# Mutating a nanobody against Tudor domain-containing protein 7A

The target is the HTH OST-type domain of Tudor domain-containing protein 7A from Danio rerio.

Target sequence: DVELVKKMLRAVLQSSKHGVAMARLQGDYRALTGEMIPFRKFGHDTLESFLRSIPGVVRLERSITGEVMCFAGV

Starting nanobody, numbered sequentially along the chain: EVQLVESGGGLVQPGGSLTLSCAASGFISSIVFTAWYRQAPGKKRELVAGIFNDGDTLYMDSVKGRFTISRDNAKNSVYLQMNSLRAEDTAVYYCAALPQGYPLAIYWGQGTLVTVSS

The predicted pose of the binder on its target:
Amino acid sequence: DVELVKKMLRAVLQSSKHGVAMARLQGDYRALTGEMIPFRKFGHDTLESFLRSIPGVVRLERSITGEVMCFAGV
Amino acid sequence: EVQLVESGGGLVQPGGSLTLSCAASGFISSIVFTAWYRQAPGKKRELVAGIFNDGDTLYMDSVKGRFTISRDNAKNSVYLQMNSLRAEDTAVYYCAALPQGYPLAIYWGQGTLVTVSS
Repeated sequence: DVELVKKMLRAVLQSSKHGVAMARLQGDYRALTGEMIPFRKFGHDTLESFLRSIPGVVRLERSITGEVMCFAGV
Repeated sequence: EVQLVESGGGLVQPGGSLTLSCAASGFISSIVFTAWYRQAPGKKRELVAGIFNDGDTLYMDSVKGRFTISRDNAKNSVYLQMNSLRAEDTAVYYCAALPQGYPLAIYWGQGTLVTVSS
């Protein structure tokens, strides 16, 4: 259920006001849910593609070093 | 440092109801999400329901329509109303709190046993 996944992502992202590196996002999500973010079930080949499809939940910014940072959406 | 104390567990017949309570103390102003989890014998601990600071809620499909999570801010407490209980709801129920901070931290209570048996 995509709505449950969105709410769990909200919980992870709202707990970190300085953002979460995308490389760490699966670990934090799994700590809360016991599962990995199931982006392939929602028609995406990559986690980044899925996250870009839900900008109300997640905002992505690429750092100078190329690392993608995830923040709670508006 | 957040302390959580669950209560309200017990033995109940199938079809019955039970209310679990989770009282929070310590540095509770940072909590952004509170949830109930459960762990049945031989199974992984699983999320049941959660509530955000703004009152928005979430439920796993297995409990939707039967369980209701709520919060009383004056008592610093979160509740789980469990109706239409089934044998598969038998588990130790844990309250969990997610404060704002880095890295991600989850605070857990000690658990309260719910047994649904005829």

All structures and binding outcomes here are computed predictions, and none comes from an experiment.

## Variant 1

Together, Asp56Trp, Leu104Asn and Ile106Phe are predicted to weaken binding greatly. In the starting nanobody, CDR2 residue Asp56 forms salt bridges with target Lys7 and Arg10. In CDR3, Leu104 rests on target Asp28, and Ile106 on target Ala31 and Leu32.

The variant cannot be placed reliably, so its contacts are unknown. Losing the salt bridges is one plausible cause. The starting design remains the template, the best sequence so far and the one on which the next mutations are made.

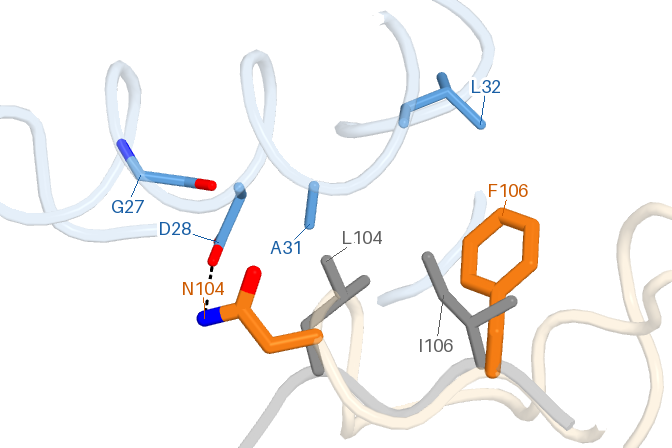
Leu104Asn and Ile106Phe near target Gly27, Asp28, Ala31 and Leu32, with the old binder overlaid on the new pose (old side chains gray, new orange, target residues blue). Only one of the repeated predictions is pictured each time, with dashes for its possible hydrogen bonds; the text goes by what most predictions agree on, which may be fewer bonds.

## Variant 2

Gln100Leu, in CDR3, leaves predicted binding essentially unchanged. Glutamine hydrogen-bonds to the backbone of target Gln14 and lies against target Lys17. Leucine cannot make that bond, but it touches target Ser15 as well as Lys17, while binder Tyr102 reaches target Val20. The added packing may offset the lost bond. The template is kept.

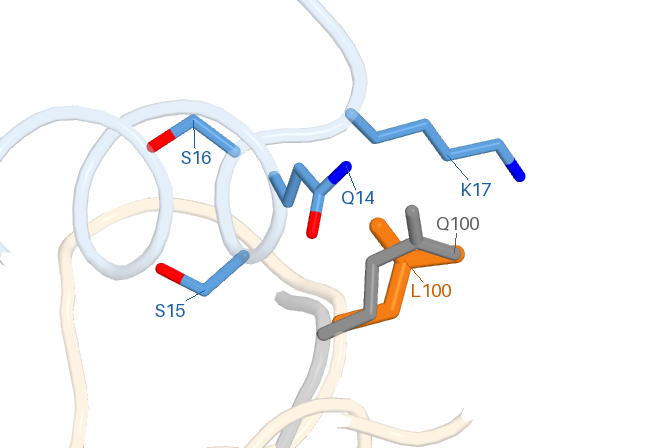
Gln100Leu beside target Gln14, Ser15, Ser16 and Lys17.

## Variant 3

With Phe52Trp in CDR2, predicted affinity falls. Both rings contact target Lys7, Arg10 and Ala11, so the differences lie elsewhere. Binder Tyr37 and Leu58 lose their packing against target Leu32 and Met8, respectively, while binder Phe33 picks up target Met8 and binder Tyr102 picks up target His18. The larger ring may shift how the nanobody sits on the helix. Phe52 stays.

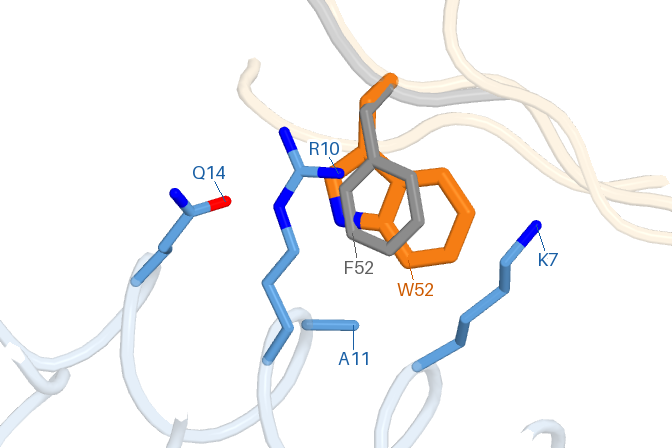
Phe52Trp against target Lys7, Arg10, Ala11 and Gln14.

## Variant 4

Gln100Arg is predicted to bind about as well as the template. Arginine keeps the contact with target Lys17 but drops the hydrogen bond to target Gln14. Elsewhere, binder Tyr102 meets target Val20 and Arg24, and binder Lys44 approaches the like charge of target Arg30. These gains and costs may cancel, and the mutation is not kept.

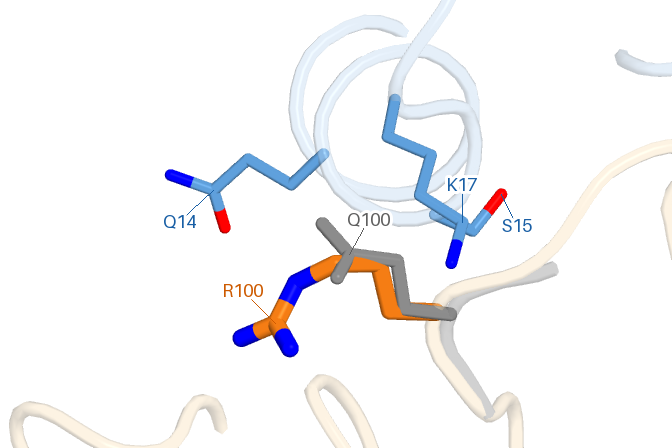
Gln100Arg beside target Gln14, Ser15 and Lys17.

## Variant 5

The variant with Phe52Gln, Gln100Tyr and Tyr102Asp is expected to be a much weaker binder. Position 52 exchanges broad packing across target Lys7, Arg10 and Ala11 for a hydrogen bond to that lysine's backbone. Tyr100 lies against target Ser15 and Lys17, without the bond to target Gln14. Position 102, previously without a stable partner, only grazes target Ser15.

Losing nonpolar cover over the helix may be the main cost, though the mutations are not separated. The template stands.

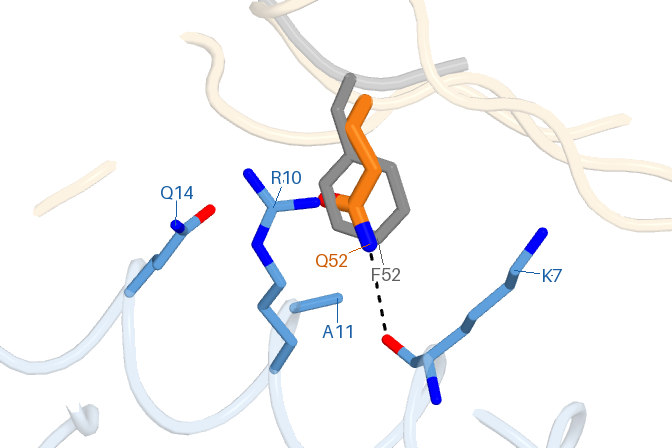
Phe52Gln against target Lys7, Arg10, Ala11 and Gln14.

## Variant 6

With Tyr102Asp alone, predicted affinity rises. The CDR3 tyrosine has no lasting contact, whereas aspartate hydrogen-bonds to target Ser16 and the backbone of target Lys17. Binder Phe33 also gains contact with target Met8. A short carboxylate readily accepts hydrogen bonds from hydroxyls and backbone amides, which probably suits this target loop.

This variant becomes the template. The same mutation is present in variant 5, showing how companions can hide a useful change.

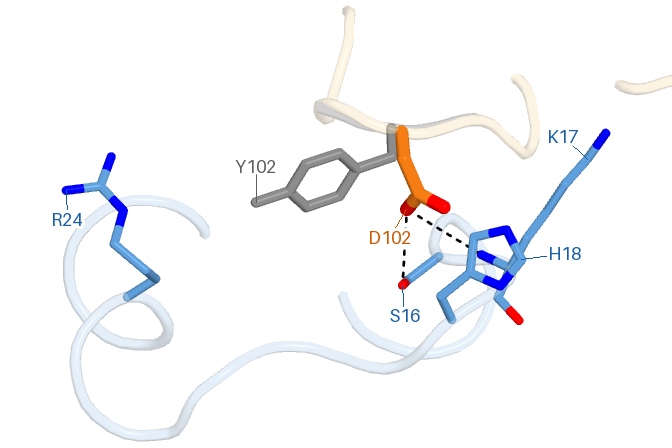
Tyr102Asp with target Ser16, Lys17, His18 and Arg24.

## Variant 7

Combining Phe33Leu, Asn53Ser and Gln100Leu leaves predicted binding about the same. In CDR1, Phe33 rests on target Met8 and Ala11, while the smaller leucine only brushes target Ala11 and Leu32. CDR2 position 53 has no stable contact either way. Leu100 trades the bond to target Gln14 for packing against target Ser16. None of these is carried forward.

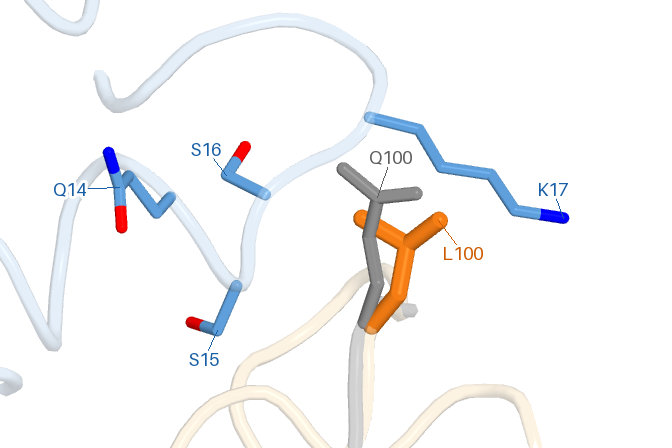
Gln100Leu along target Gln14, Ser15, Ser16 and Lys17.

## Variant 8

With Asn53Ser, Gln100Leu and Gly101Ser, the nanobody is predicted to bind more tightly. Ser53 again has no steady partner, and Leu100 again gives up target Gln14 to lie along target Ser15, Ser16 and Lys17. Ser101 preserves glycine's backbone-to-backbone hydrogen bond with target Ser15.

Serine is less flexible than glycine and might steady CDR3, but the contacts do not clearly explain the gain, and no mutation can be credited alone. All three enter the template.

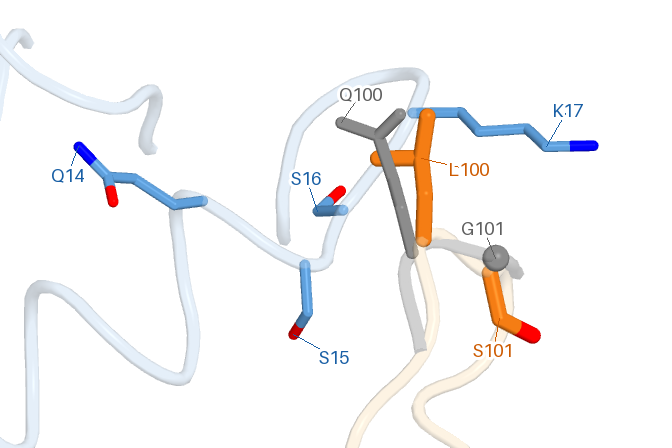
Gln100Leu and Gly101Ser along target Gln14, Ser15, Ser16 and Lys17.

## Variant 9

Predicted affinity holds roughly level with Ile28Thr, Leu58Val and Pro99Val. CDR1 position 28 stays off the interface, and CDR3 position 99 still just grazes target Ser15. In CDR2, the shorter Val58 keeps target Lys7 and Leu4 but loses target Met8.

In the framework, Met60 leaves target Leu4, Lys64 gains a salt bridge with target Asp1, and Lys44 bonds to the backbone of target Gly34, perhaps balancing the lost packing. The template is unchanged.

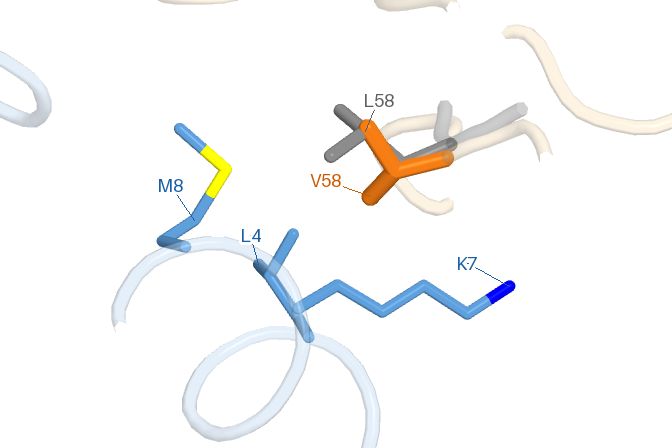
Leu58Val beside target Leu4, Lys7 and Met8.

## Variant 10

Leu100Arg, Ser101Gly, Pro103Thr and Ala105Leu, all in CDR3, make little difference to predicted binding. Of leucine's contacts, Arg100 keeps only target Lys17. Gly101 bonds to the backbone of target Lys17 as well as Ser15, Thr103 skims target Ser15, and position 105 remains unengaged. Binder Asp102 loses its bonds to target Ser16 and Lys17, for which the new backbone bond may compensate. The template is retained.

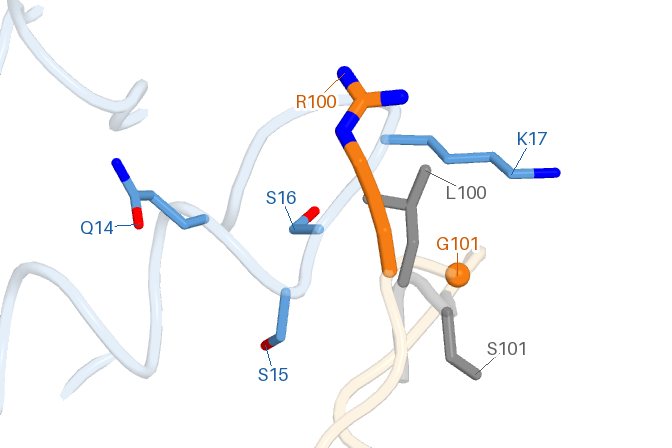
Leu100Arg and Ser101Gly beside target Gln14, Ser15, Ser16 and Lys17.

## Variant 11

With Ser53Asp, Leu100Arg, Ser101Gly and Asp102Tyr, predicted binding is reduced. The template's Asp102 hydrogen-bonds with target Ser16, Lys17 and His18, whereas tyrosine only brushes target Ser16, Gly19 and Arg24. Arg100 trades some packing for a bond to target Gln14, Gly101 keeps the bond to target Ser15, and Asp53 grazes target Arg10 and Gln14.

Given variant 6, losing Asp102 is the likeliest cause. The variant is set aside.

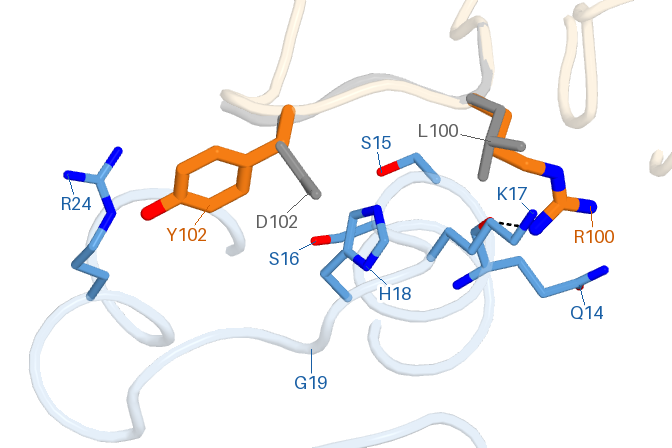
Asp102Tyr and Leu100Arg with target Gln14 through Gly19 and Arg24.

## Variant 12

Asp54Trp, Asp56Tyr, Pro99Ser and Asp102His make predicted affinity fall sharply. No reliable pose emerges, so only the old contacts can be read. Binder Asp54 and Asp56 both pair with target Arg10, and Asp56 also with target Lys7. Asp102 holds the target loop, while Pro99 hardly touches it. Removing three engaged carboxylates probably undermines two parts of the interface at once. The template stays.

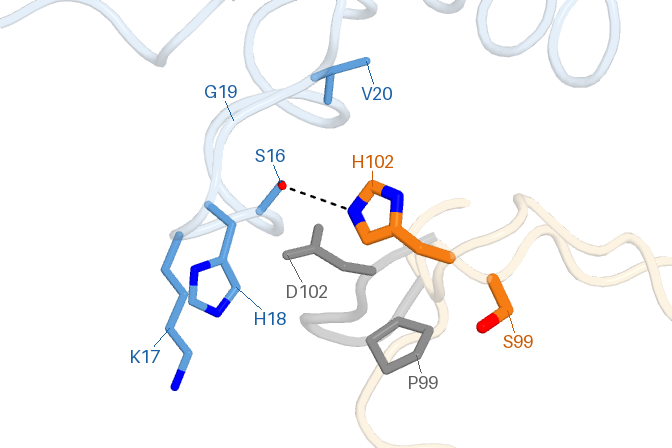
Asp102His and Pro99Ser near target Ser16 through Val20.

## Variant 13

Phe33Leu, Phe52Leu, Leu58Val and Pro99Val are together predicted to strengthen binding slightly. Leu33 keeps target Ala11 and adds target Leu32. Leu52 retains only target Arg10 from phenylalanine's contacts, but binder Val32 and Asp56 now lean on target Ala11 and Lys7, respectively. Val58 holds target Lys7 and Met8, and Val99 remains marginal.

Binder Lys64 gains a salt bridge with target Asp1, while positions 58 and 60 lose target Leu4 and Ile106 loses target Ala31. The smaller nonpolar side chains may let their neighbors settle against the helix. All four mutations join the template.

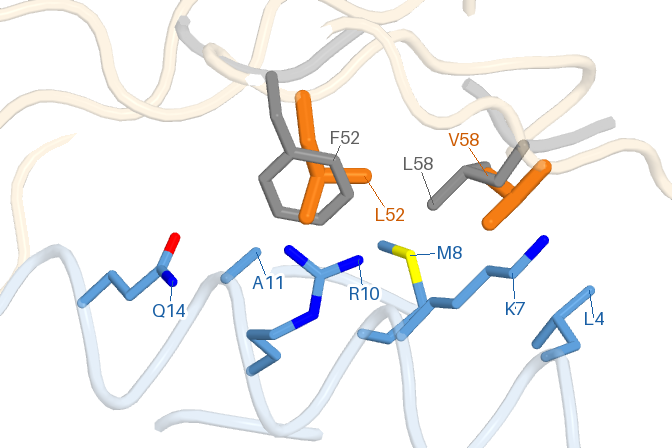
Phe52Leu and Leu58Val against target Leu4, Lys7, Met8, Arg10, Ala11 and Gln14.

## Variant 14

Carrying Leu52Val, Val99Tyr and Leu100Tyr, the nanobody is predicted to bind more weakly. The tyrosines largely reproduce their predecessors' contacts, but Val52 loses target Arg10 and merely skims target Gln14. Binder Val32 and Leu33 lose target Ala11, and binder Tyr37 loses its packing with target Leu32, despite new contacts at binder positions 58, 104 and 106. Valine may be too short at position 52, although it is not tested alone. The template stands.

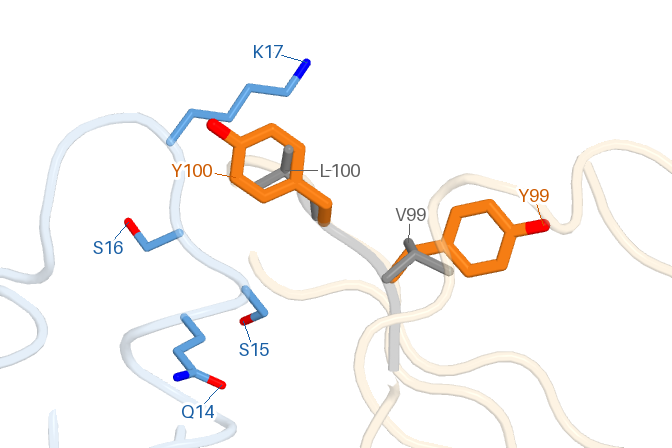
Leu100Tyr and Val99Tyr beside target Gln14, Ser15, Ser16 and Lys17.

## Variant 15

With Leu33Ala, Val58Tyr and Asp102Trp, predicted binding is greatly reduced. The variant has no trustworthy pose. Alanine probably cannot span target Ala11 and Leu32 as Leu33 does, tyrosine may crowd target Lys7 and Met8, and tryptophan lacks the carboxylate that bonds to the target loop. Any of these could contribute, and none is kept.

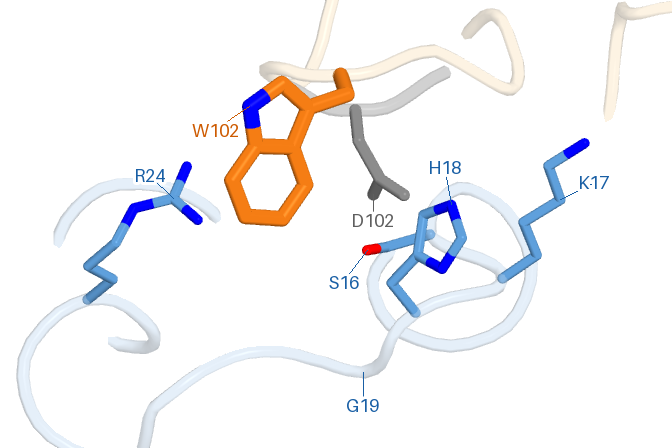
Asp102Trp near target Ser16 through Gly19 and Arg24.

## Variant 16

Asp54Glu leaves predicted affinity about where it is. The charge is conserved, yet the salt bridge with target Arg10 gives way to glancing contact with target Arg10 and Gln14. Binder Asp56 also loses its bridge to target Lys7, while binder Asp61 moves away from the like charge of target Asp1. Eased repulsion may compensate, or the surviving bridge from Asp56 to target Arg10 may suffice. The template keeps Asp54.

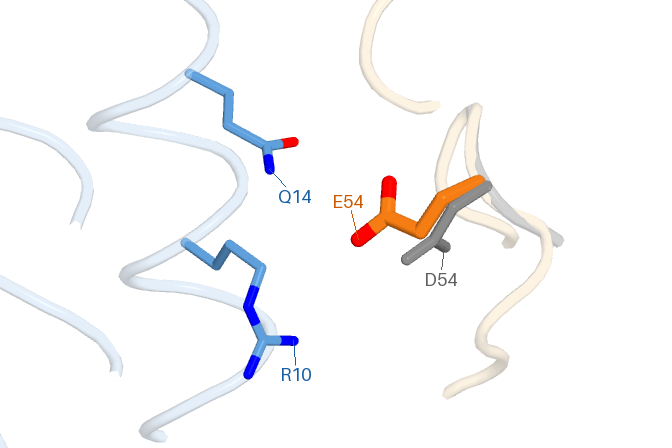
Asp54Glu beside target Arg10 and Gln14.

## Variant 17

Leu33Phe, Ser53Asp, Val99Pro and Leu100Arg give essentially unchanged predicted binding. Phe33 adds target Met8, and Arg100 swaps packing against target Ser16 for a bond to the backbone of target Gln14. Positions 53 and 99 stay peripheral. Binder Val32 loses target Ala11, and target Asp1 parts from both binder Lys64 and Asp61, removing an attraction and a repulsion. The exchanges appear to balance, and the template is retained.

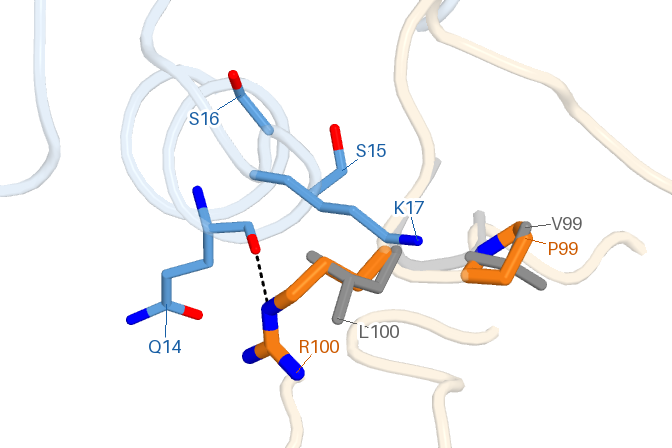
Leu100Arg and Val99Pro along target Gln14, Ser15, Ser16 and Lys17.

## Variant 18

Leu100Asn is expected to give a far weaker binder. Leucine lies along target Ser15, Ser16 and Lys17, but asparagine touches only the lysine. Binder Asp102 also loses its hydrogen bond and packing with target Ser16, and binder Val32 loses target Ala11.

Polarity alone is an unlikely explanation, since glutamine and arginine are tolerated here. Asparagine has less nonpolar chain than either, and may be too short and polar to keep CDR3 seated. Leu100 stays.

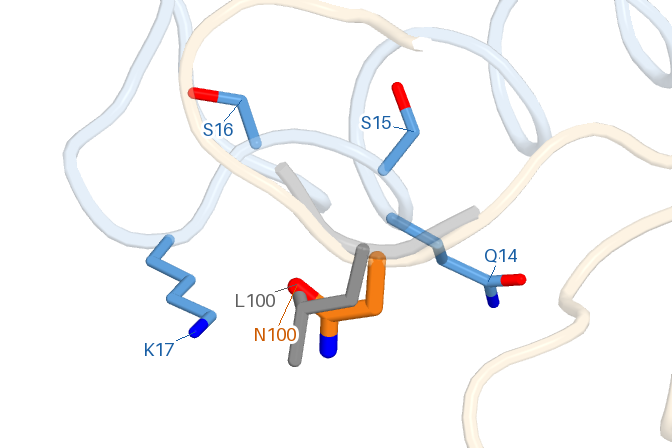
Leu100Asn beside target Gln14, Ser15, Ser16 and Lys17.

## Variant 19

Val32Ser, Leu52Trp, Asp56Trp and Leu104Met are predicted to weaken binding severely. In the template, Val32 contacts target Ala11, Gln14 and Ser15, Leu52 rests on target Arg10, Asp56 bridges target Lys7 and Arg10, and Leu104 meets target Asp28. No dependable pose shows what replaces these contacts. Extra bulk at position 52 and lost charge at 56 are suspects, echoing variants 3 and 1. The mutations are discarded.

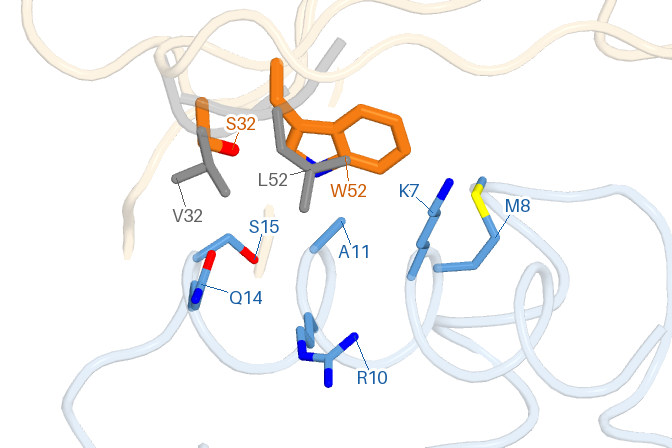
Leu52Trp and Val32Ser near target Lys7, Met8, Arg10, Ala11, Gln14 and Ser15.

## The final design

The best design is variant 13, which is predicted to bind far more tightly than the starting nanobody and has a confidently modelled interface. It carries Phe33Leu, Phe52Leu, Asn53Ser, Leu58Val, Pro99Val, Gln100Leu, Gly101Ser and Tyr102Asp.

Final sequence: EVQLVESGGGLVQPGGSLTLSCAASGFISSIVLTAWYRQAPGKKRELVAGILSDGDTVYMDSVKGRFTISRDNAKNSVYLQMNSLRAEDTAVYYCAALVLSDPLAIYWGQGTLVTVSS

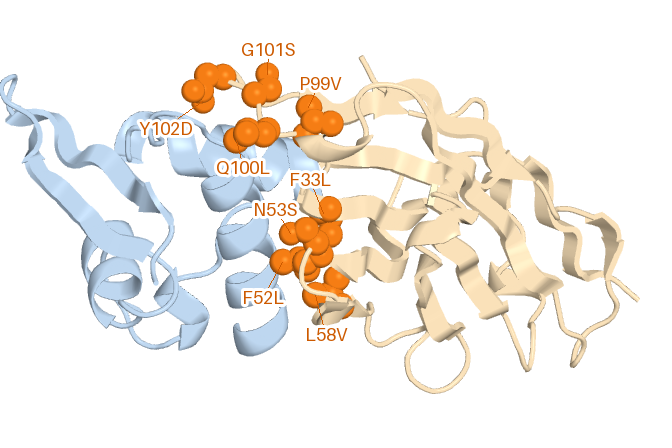
The final complex, with the target pale blue, the binder pale orange and side chains that differ from the start as orange spheres.

## What this target wants from a binder

Along target Ser15 to His18, the predictions favor a CDR3 with aspartate at 102, the only mutation that improves predicted binding when tried alone. Beside it belong a backbone hydrogen bond from serine or glycine at 101 and some nonpolar reach at 100, supplied by leucine, glutamine or arginine.

Opposite target Lys7 and Arg10, they favor acidic residues at binder positions 54 and 56, with leucine or phenylalanine at 52. Binder Val32, Tyr37, Leu47, Leu98 and Ile106, with leucine or phenylalanine at 33 and valine or leucine at 58, cover the nonpolar patch of target Met8, Ala11 and Leu32, though none of these positions is tested singly.

The predictions argue against asparagine at binder position 100, tryptophan at 52 and tyrosine at 102. On evidence from combined mutations only, they also disfavor valine or glutamine at 52, other aromatic residues at 102, and aromatic replacements for the CDR2 aspartates.